# Side-chain changes in a nanobody against 6-carboxy-5,6,7,8-tetrahydropterin synthase

The target is bacterial 6-carboxy-5,6,7,8-tetrahydropterin synthase.

Target sequence: MANIYTDSMYEVTVQHTFSAAHAITLGGQAEPIHGHDWRVHVTLAGQSLDDDGLLCDFHAVEEALGAICQPFHNRSLNEITPFDRLNPTAELVARHIADRLALSKALSSDRLHIASVSVEEAPGCTATYRPERRP

Starting nanobody, numbered sequentially along the chain: QLQLVETGGGLVKPGGSLRLSCVVSGFISDNSALAWVRQAPGKELEWVSSIFWDGGYAYYEDSVKGRFTISTDNAKNTLYLQMSSLKPEDTAVYYCARISLSDSGRRRHHWGQGTQVTVSS

Structure prediction before any mutation:
Amino acid sequence: MANIYTDSMYEVTVQHTFSAAHAITLGGQAEPIHGHDWRVHVTLAGQSLDDDGLLCDFHAVEEALGAICQPFHNRSLNEITPFDRLNPTAELVARHIADRLALSKALSSDRLHIASVSVEEAPGCTATYRPERRP
Amino acid sequence: QLQLVETGGGLVKPGGSLRLSCVVSGFISDNSALAWVRQAPGKELEWVSSIFWDGGYAYYEDSVKGRFTISTDNAKNTLYLQMSSLKPEDTAVYYCARISLSDSGRRRHHWGQGTQVTVSS
């Protein structure tokens, strides 16, 4: 049992930026629509590296993250599933990105899981979602 | 009760085309990925292509890029795989799969029964 307390963990972080507008509802009242440059950081983690010493293929993760965010780019989030029904808060955007990335081929490996997704909608205003451990 | 039924397989000459269909009955959440996965004789399952149910960005295994096109028609609850420039190496049973996350965030897979594609001269 000693190994469970001293296991090494590797992390890699992949960043993506997109421009999108949103309007959130607070207390039943919709706020005006605003645009932001959204900065996303995805941190992936695992305990083992492949034969080339890599945790993951950065390009595969970047492609998946870009594809997940592409429908939002230069759009209002309020028009795009699921935010046509859900309040498009930074917290829920972070959760959405994490959920979509977890379903991607880039994350199909048992060696790799999402440690966190952070979404900065404005300088200094960051929401972070930490998924539960994968099965 | 979710069911996935593949059709459209068959025998085709190298260079030919086929269109696979997967009819989905039951509920699919917008936060679901749909995939085509194949198994050649004596080989492990190989992921071919995936797309989100809402028709987002499509993903392809490198050897099929430019030859295969995945798409959805939500009005018909159907996933498609248009295959062109088929090669003998594409011979396999093709499965339709739905990949989703449980409430606890675990990946869940639902599989169809498969359809045979044979590419032979």
């Amino acid at each position: 049992m000693a190994n469970i307390y001293t296991d090494s963990m590797y992390e890699v972080t992949v960043q993506h930026t997109f421009s999108a507008a949103h309007a959130i509802t607070l207390g039943g009242q919709a706020e005006p629509i605003h645009g932001h440059d959204w900065r996303v950081h995805v941190t992936l983690a695992g305990q083992s590296l492949d034969d080339d010493g890599l945790l993951c293929d950065f390009h595969a993760v970047e492609e998946a993250l870009g594809a997940i965010c592409q429908p939002f780019h230069n759009r209002s989030l309020n028009e795009i599933t699921p935010f046509d029904r859900l309040n498009p808060t930074a917290e829920l955007v972070a959760r959405h990105i994490a959920d979509r990335l977890a379903l991607s081929k880039a994350l199909s490996s048992d060696r790799l899981h999402i440690a966190s997704v952070s979404v900065e909608e404005a300088p200094g205003c960051t929401a972070t979602y930490r998924p539960e451990r994968r099965p | 009760q979710l069911q996935l039924v593949e059709t459209g397989g068959g025998l085709v000459k190298p260079g030919g085309s086929l269109r696979l269909s997967c009819v989905v009955s039951g509920f699919i959440s917008d936060n679901s990925a749909l995939a085509w996965v194949r198994q050649a004789p004596g080989k492990e399952l190989e992921w071919v292509s995936s797309i989100f149910w809402d028709g987002g960005y499509a993903y392809y295994e490198d050897s099929v890029k430019g030859r295969f096109t995945i798409s959805t028609d939500n009005a018909k609850n159907t996933l498609y795989l248009q295959m062109s420039s088929l090669k003998p190496e594409d011979t396999a049973v093709y499965y339709c799969a739905r990949i989703s996350l449980s409430d606890s965030g675990r990946r869940r897979h639902h599989w169809g029964q498969g359809t045979q594609v044979t590419v032979s001269s």

All structures and outcomes here are computed predictions, and none has been confirmed by experiment.

## 1. Y59E

There is reason to expect that Y59E, in CDR2, makes binding stronger than in the starting design. The tyrosine rests against A67 on a target helix, whereas the glutamate lies along the target's loop residue K105 and hydrogen bonds to its backbone. Binder A33 also gains contact with target L103, and binder Y57 with target A64. A carboxylate plausibly suits a site offering a backbone amide and a nearby lysine. This mutant becomes the incumbent, the design on which further changes are made.

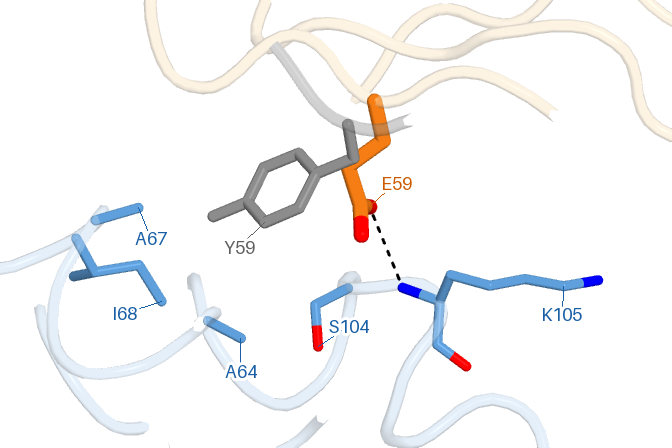
Y59E with target A64, A67, I68, S104 and K105, the old side chain in gray, the new one in orange and the target's residues in blue. Here and below, any dashes link polar atoms that lie close in one sampled model; the text counts only contacts that most of the models share.

## 2. F52Q

For F52Q, in CDR2, predicted binding moves sharply downward. In the incumbent, the phenyl ring lies against target R100 and L103, but with glutamine the nanobody cannot be placed reliably. The likely reading is that a polar amide cannot replace a ring covering a leucine and the aliphatic stem of an arginine. F52 stays.

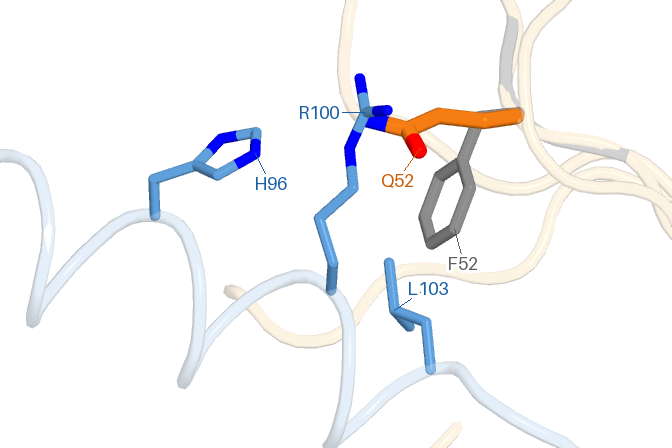
F52Q laid onto the earlier design's pose, with target H96, R100 and L103.

## 3. Y57R

Y57R, within CDR2, is predicted to disfavor binding heavily. The tyrosine covers target A64, A67 and I68, a nonpolar patch of helix, and the mutant has no dependable bound arrangement. Presumably a charged guanidinium finds little on that patch to compensate for shedding its water. The incumbent is unchanged.

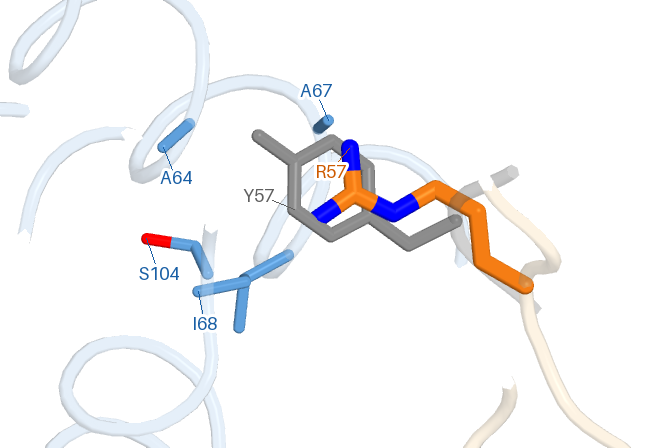
Y57R with target A64, A67, I68 and S104.

## 4. I99V

I99V, in CDR3, can be expected to make binding neither stronger nor weaker. Both side chains only graze target L103, so the missing methyl group probably has little work to do. A hydrogen bond from binder N31 to target R100 appears without any clear benefit, and the change is not kept.

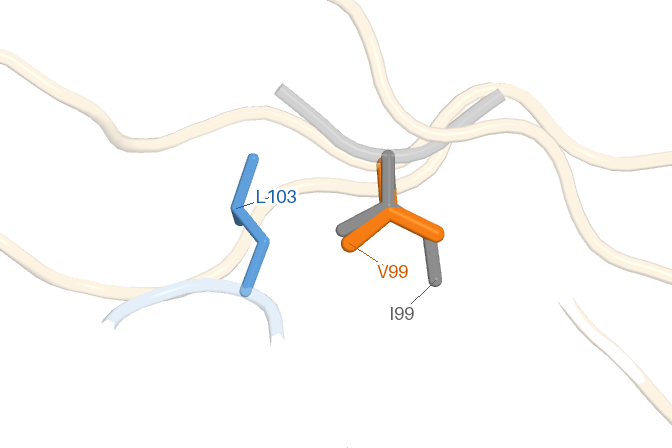
I99V with target L103.

## 5. F52E and I99E

With F52E in CDR2 and I99E in CDR3, the direction of predicted binding is steeply downward. Binder F52 normally meets target R100 and L103, and binder I99 brushes the same leucine. The double mutant yields no trustworthy complex. Two carboxylates near a leucine are probably costly, even with an arginine at hand, though the loss cannot be divided between them. Neither is retained.

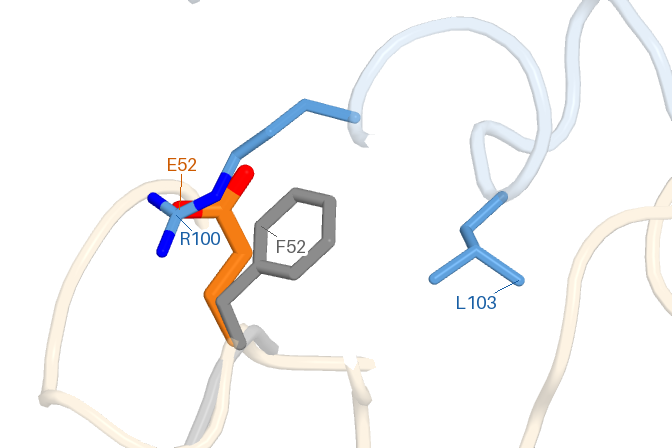
F52E laid onto the earlier design's pose, with target R100 and L103.

## 6. S100F

Within CDR3, S100F has a neutral influence on modelled binding. The serine makes only glancing contact with target L103, and the much larger phenylalanine does no more. Extra hydrophobic bulk seems to earn nothing unless it settles onto the target. The incumbent keeps its serine.

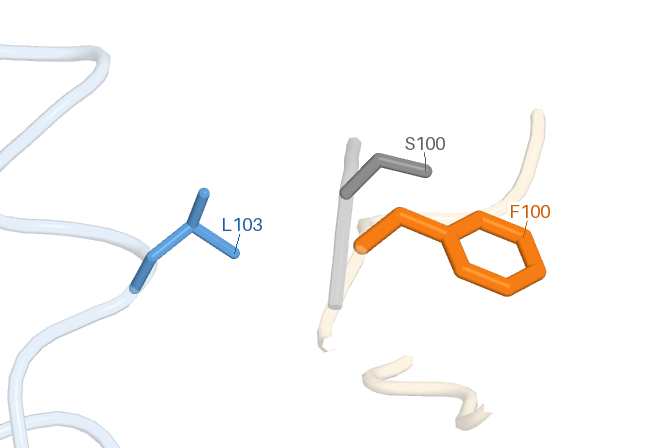
S100F with target L103.

## 7. R107L

There is reason to expect that R107L, in CDR3, leaves binding about where it is. The arginine hydrogen bonds to the target backbone at A102, L103 and S104 and leans on target L103 and S108, while the leucine merely skims target A102, L103 and R134.

Elsewhere, binder F52 reaches target I68 and binder E59 gains a hydrogen bond to target S104, but binder A33 leaves target L103. The gains may offset the losses, which would explain why so well connected an arginine is replaceable. The change is not carried forward.

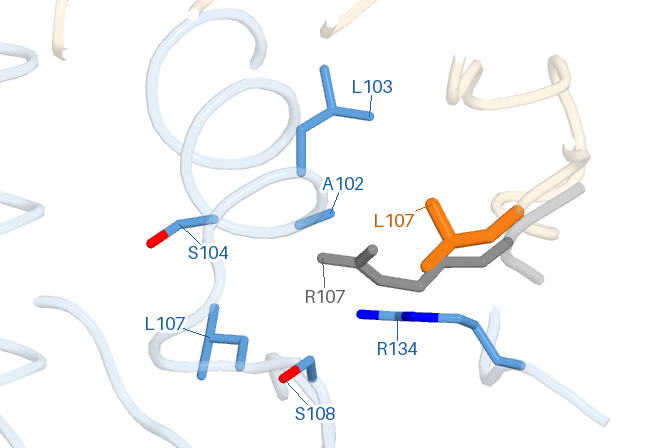
R107L with target A102, L103, S104, L107, S108 and R134.

## 8. F52N

F52N sends predicted binding a long way down. The ring that sits on target R100 and L103 gives way to a short amide, and no reliable placement emerges. Together with the glutamine result, this suggests that this CDR2 position needs a large nonpolar surface. The incumbent stands.

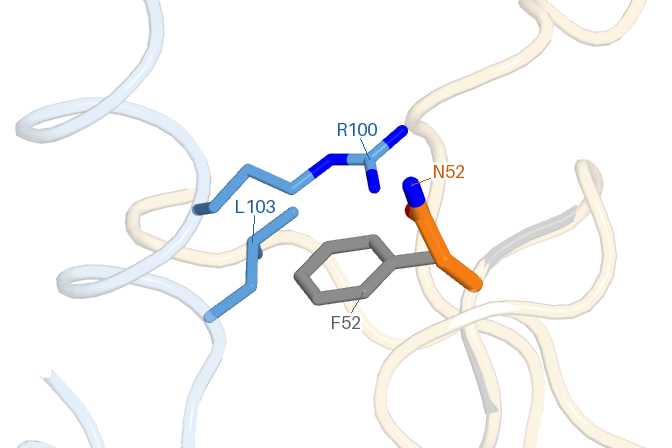
F52N laid onto the earlier design's pose, with target R100 and L103.

## 9. E59W and L101T

E59W in CDR2 and L101T in CDR3 together strongly disfavor predicted binding. In the incumbent, E59 holds target K105 through packing and a hydrogen bond to its backbone, and binder L101 lies on target A102 and L103. The mutant's position is too uncertain for contacts to be read. Losing the carboxylate, the leucine's nonpolar reach, or both could be responsible. Both changes are dropped.

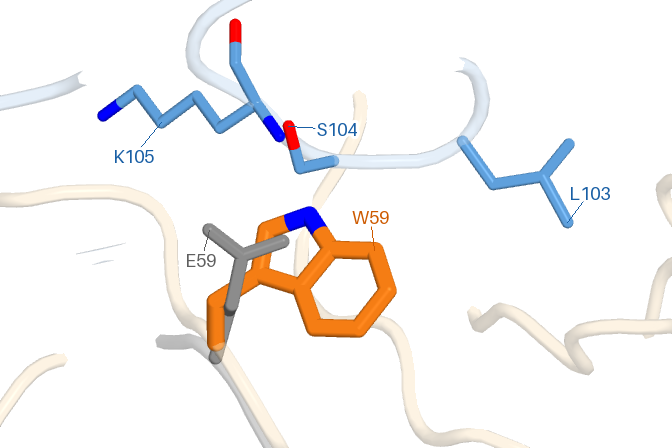
E59W with target L103, S104 and K105.

## 10. Y57M

Y57M, in CDR2, is expected to make binding stronger. Where tyrosine covers target A64, A67 and I68, methionine touches target I68 and S104. Binder Y60 gains a backbone hydrogen bond and binder D62 a salt bridge, both with target K105. Binder N31 hydrogen bonds to target R100, although binder D30 loses its salt bridge to target R85.

A flexible, uncharged side chain may preserve nonpolar contact while letting the adjacent framework settle against the target loop. This mutant, carrying Y57M and Y59E, becomes the incumbent.

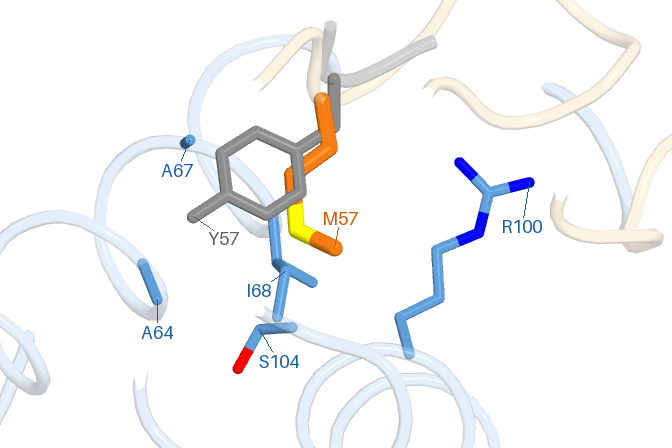
Y57M with target A64, A67, I68, R100 and S104.

## 11. G56N and H109F

For G56N in CDR2 paired with H109F in CDR3, predicted binding moves upward. The glycine grazes target R100, and the asparagine grazes target P71 and R100. Binder position 109 makes no consistent contact as either residue, while binder M57 adds contact with target A64. These modest differences do not clearly explain the gain, and neither change can be credited alone. Both join the incumbent.

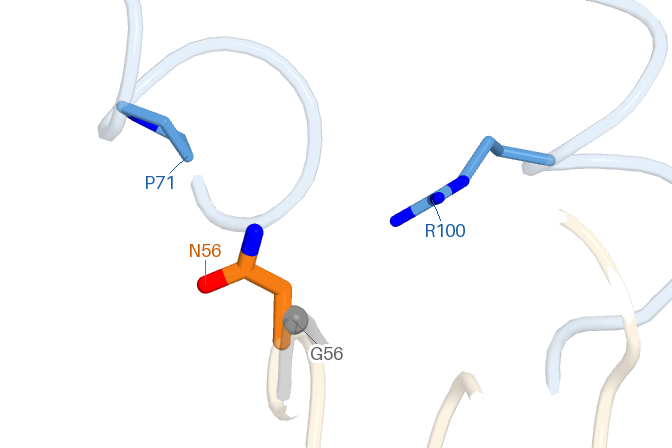
G56N with target P71 and R100.

## 12. W53P

W53P, within CDR2, is predicted to favor binding. Neither tryptophan nor proline has a lasting contact with the target, so the effect looks indirect. In CDR1, D30 now rests on target P82, and N31 hydrogen bonds to target H96 and lies against target D99, while binder A33 loses target L103. Proline restricts the backbone, and either that or removal of the bulky indole may let CDR1 seat better. This mutant takes over as the incumbent.

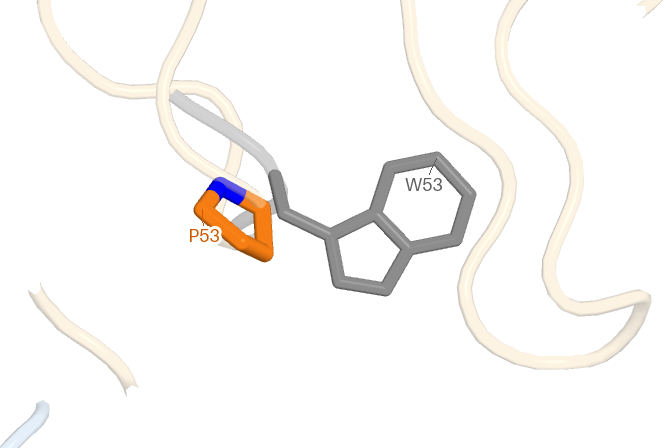
W53P, with no target residue close enough to be drawn.

## 13. S102T and D103E

There is reason to expect that S102T and D103E, both in CDR3, together make binding neither stronger nor weaker. Binder position 102 has no stable contact before or after, and either acid at 103 only brushes target E132. These look like conservative changes at the margin of the interface, and neither is kept.

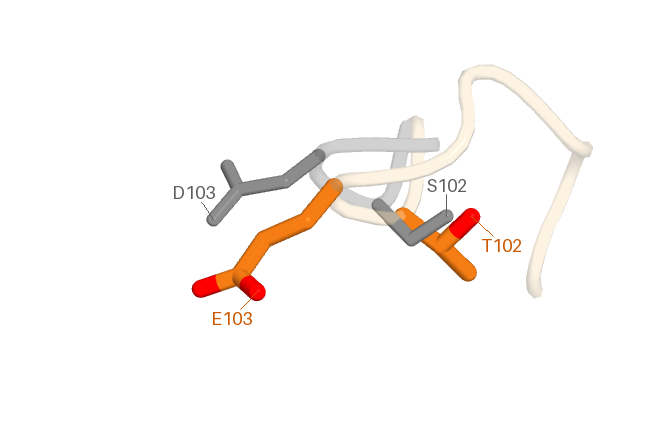
D103E and S102T, with no target residue near enough to be drawn.

## 14. E59N

With E59N, in CDR2, computed binding falls sharply. Glutamate lies against target S104 and K105 and hydrogen bonds to the latter's backbone, whereas asparagine keeps only the packing against K105. Binder N31 also loses its hydrogen bonds to target H96 and R100, and binder N56 loses one that it makes in the incumbent to the backbone of target A67. Polarity alone is apparently insufficient without glutamate's reach or charge. E59 stays.

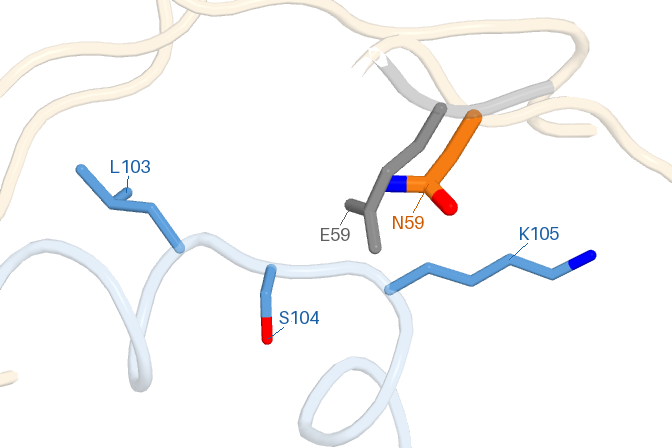
E59N with target L103, S104 and K105.

## 15. M57Y

M57Y, which restores the starting residue in CDR2, is predicted to disfavor binding. Methionine contacts target A64, I68 and S104, while tyrosine sits on target A64 and A67. Binder I99 gains packing against target L103, but binder N31 and N56 lose their hydrogen bonds to target R100, and N56 also lets go of the target A67 backbone. The rigid ring probably fits the patch at some cost to the surrounding contacts. The incumbent keeps methionine.

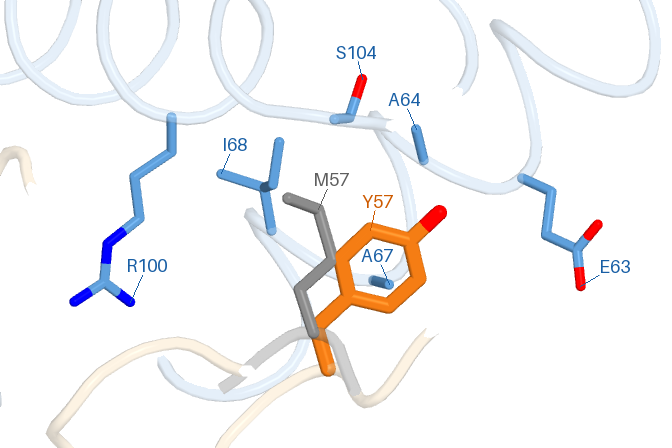
M57Y with target E63, A64, A67, I68, R100 and S104.

## 16. L101R and G105R

L101R and G105R, both in CDR3, are together expected to make binding weaker. The leucine lies across target D99, A102 and L103. Its replacement forms a salt bridge with D99 and keeps A102 but gives up L103. Binder G105 only skims target E132, whereas arginine there rests on target H113 and brings its charge close to target R133. Binder S104 gains contact with target P131 and hydrogen bonds to the target E132 backbone.

Lost nonpolar packing, charge repulsion, or both may outweigh the new contacts. The incumbent is retained.

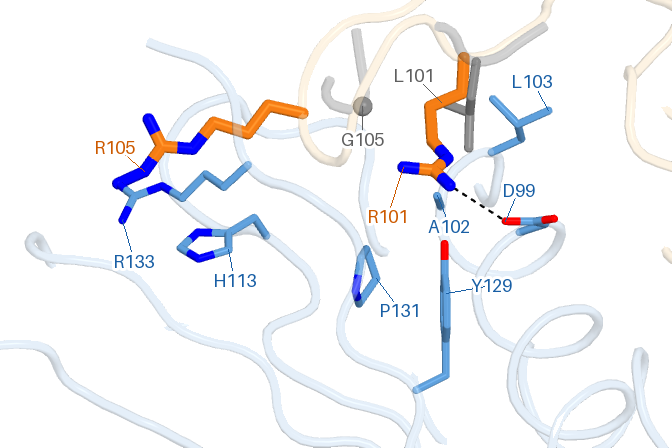
L101R and G105R with target D99, A102, L103, H113, Y129, P131 and R133.

## 17. E59Y

For E59Y, a return to the starting residue in CDR2, the predicted direction of binding is steeply downward. Tyrosine still touches target K105 but lacks glutamate's hydrogen bond to that backbone and its contact with target S104. Binder W47 gains target S104, and binder R107 bonds to the backbone of target L107. However, binder D30 leaves target P82, and binder N31 loses target H96 and D99. As with asparagine, the disturbance reaches CDR1, suggesting that glutamate helps set the whole nanobody's position. The change is not adopted.

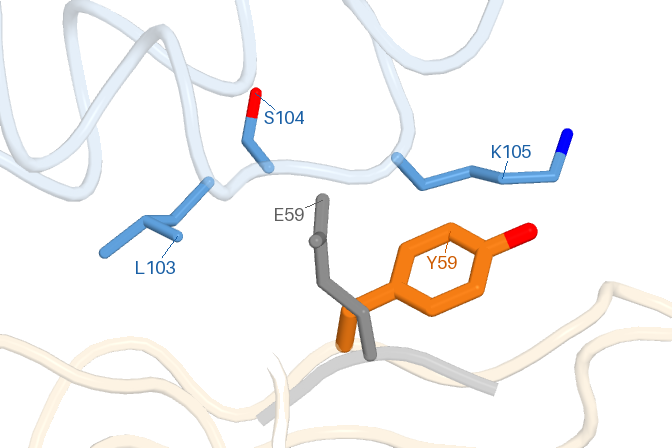
E59Y with target L103, S104 and K105.

## The best design and what the target wants

The best design is mutant 12, which carries W53P, G56N, Y57M, Y59E and H109F. Its interface is confidently modelled, and its predicted binding is far better than that of the start.

Final sequence: QLQLVETGGGLVKPGGSLRLSCVVSGFISDNSALAWVRQAPGKELEWVSSIFPDGNMAEYEDSVKGRFTISTDNAKNTLYLQMSSLKPEDTAVYYCARISLSDSGRRRFHWGQGTQVTVSS

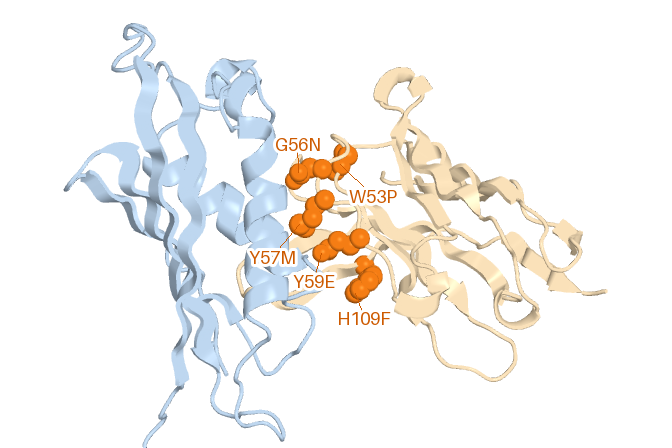
The whole final complex, with the target in pale blue, the binder in pale orange and the side chains that differ from the start as orange spheres.

The predictions favor a nonpolar center, with binder F52 on target R100 and L103, and binder M57 on target A64, I68 and S104. At position 57, flexible methionine outranks tyrosine, which far outranks arginine. Binder L101, on target D99, A102 and L103, probably belongs to this center, though it is only ever changed alongside another residue.

Around that center, they favor well matched polar groups. Binder E59 bonds to the backbone of target K105, a residue also held by framework W47, Y60 and D62. Target R100 receives a salt bridge from binder D54 and hydrogen bonds from binder N31, N56 and the D30 backbone, while the D30 side chain pairs with target R85. Of these polar positions, only 59 is varied alone. Proline at binder position 53 appears to help indirectly, and binder N56 and F109 are supported only as a pair.

The changes tried at binder positions 100, 102, 103 and 107 make little predicted difference, as does valine at 99. The predictions argue against polar residues at 52, arginine or tyrosine at 57, asparagine or tyrosine at 59, and arginines placed together at 101 and 105.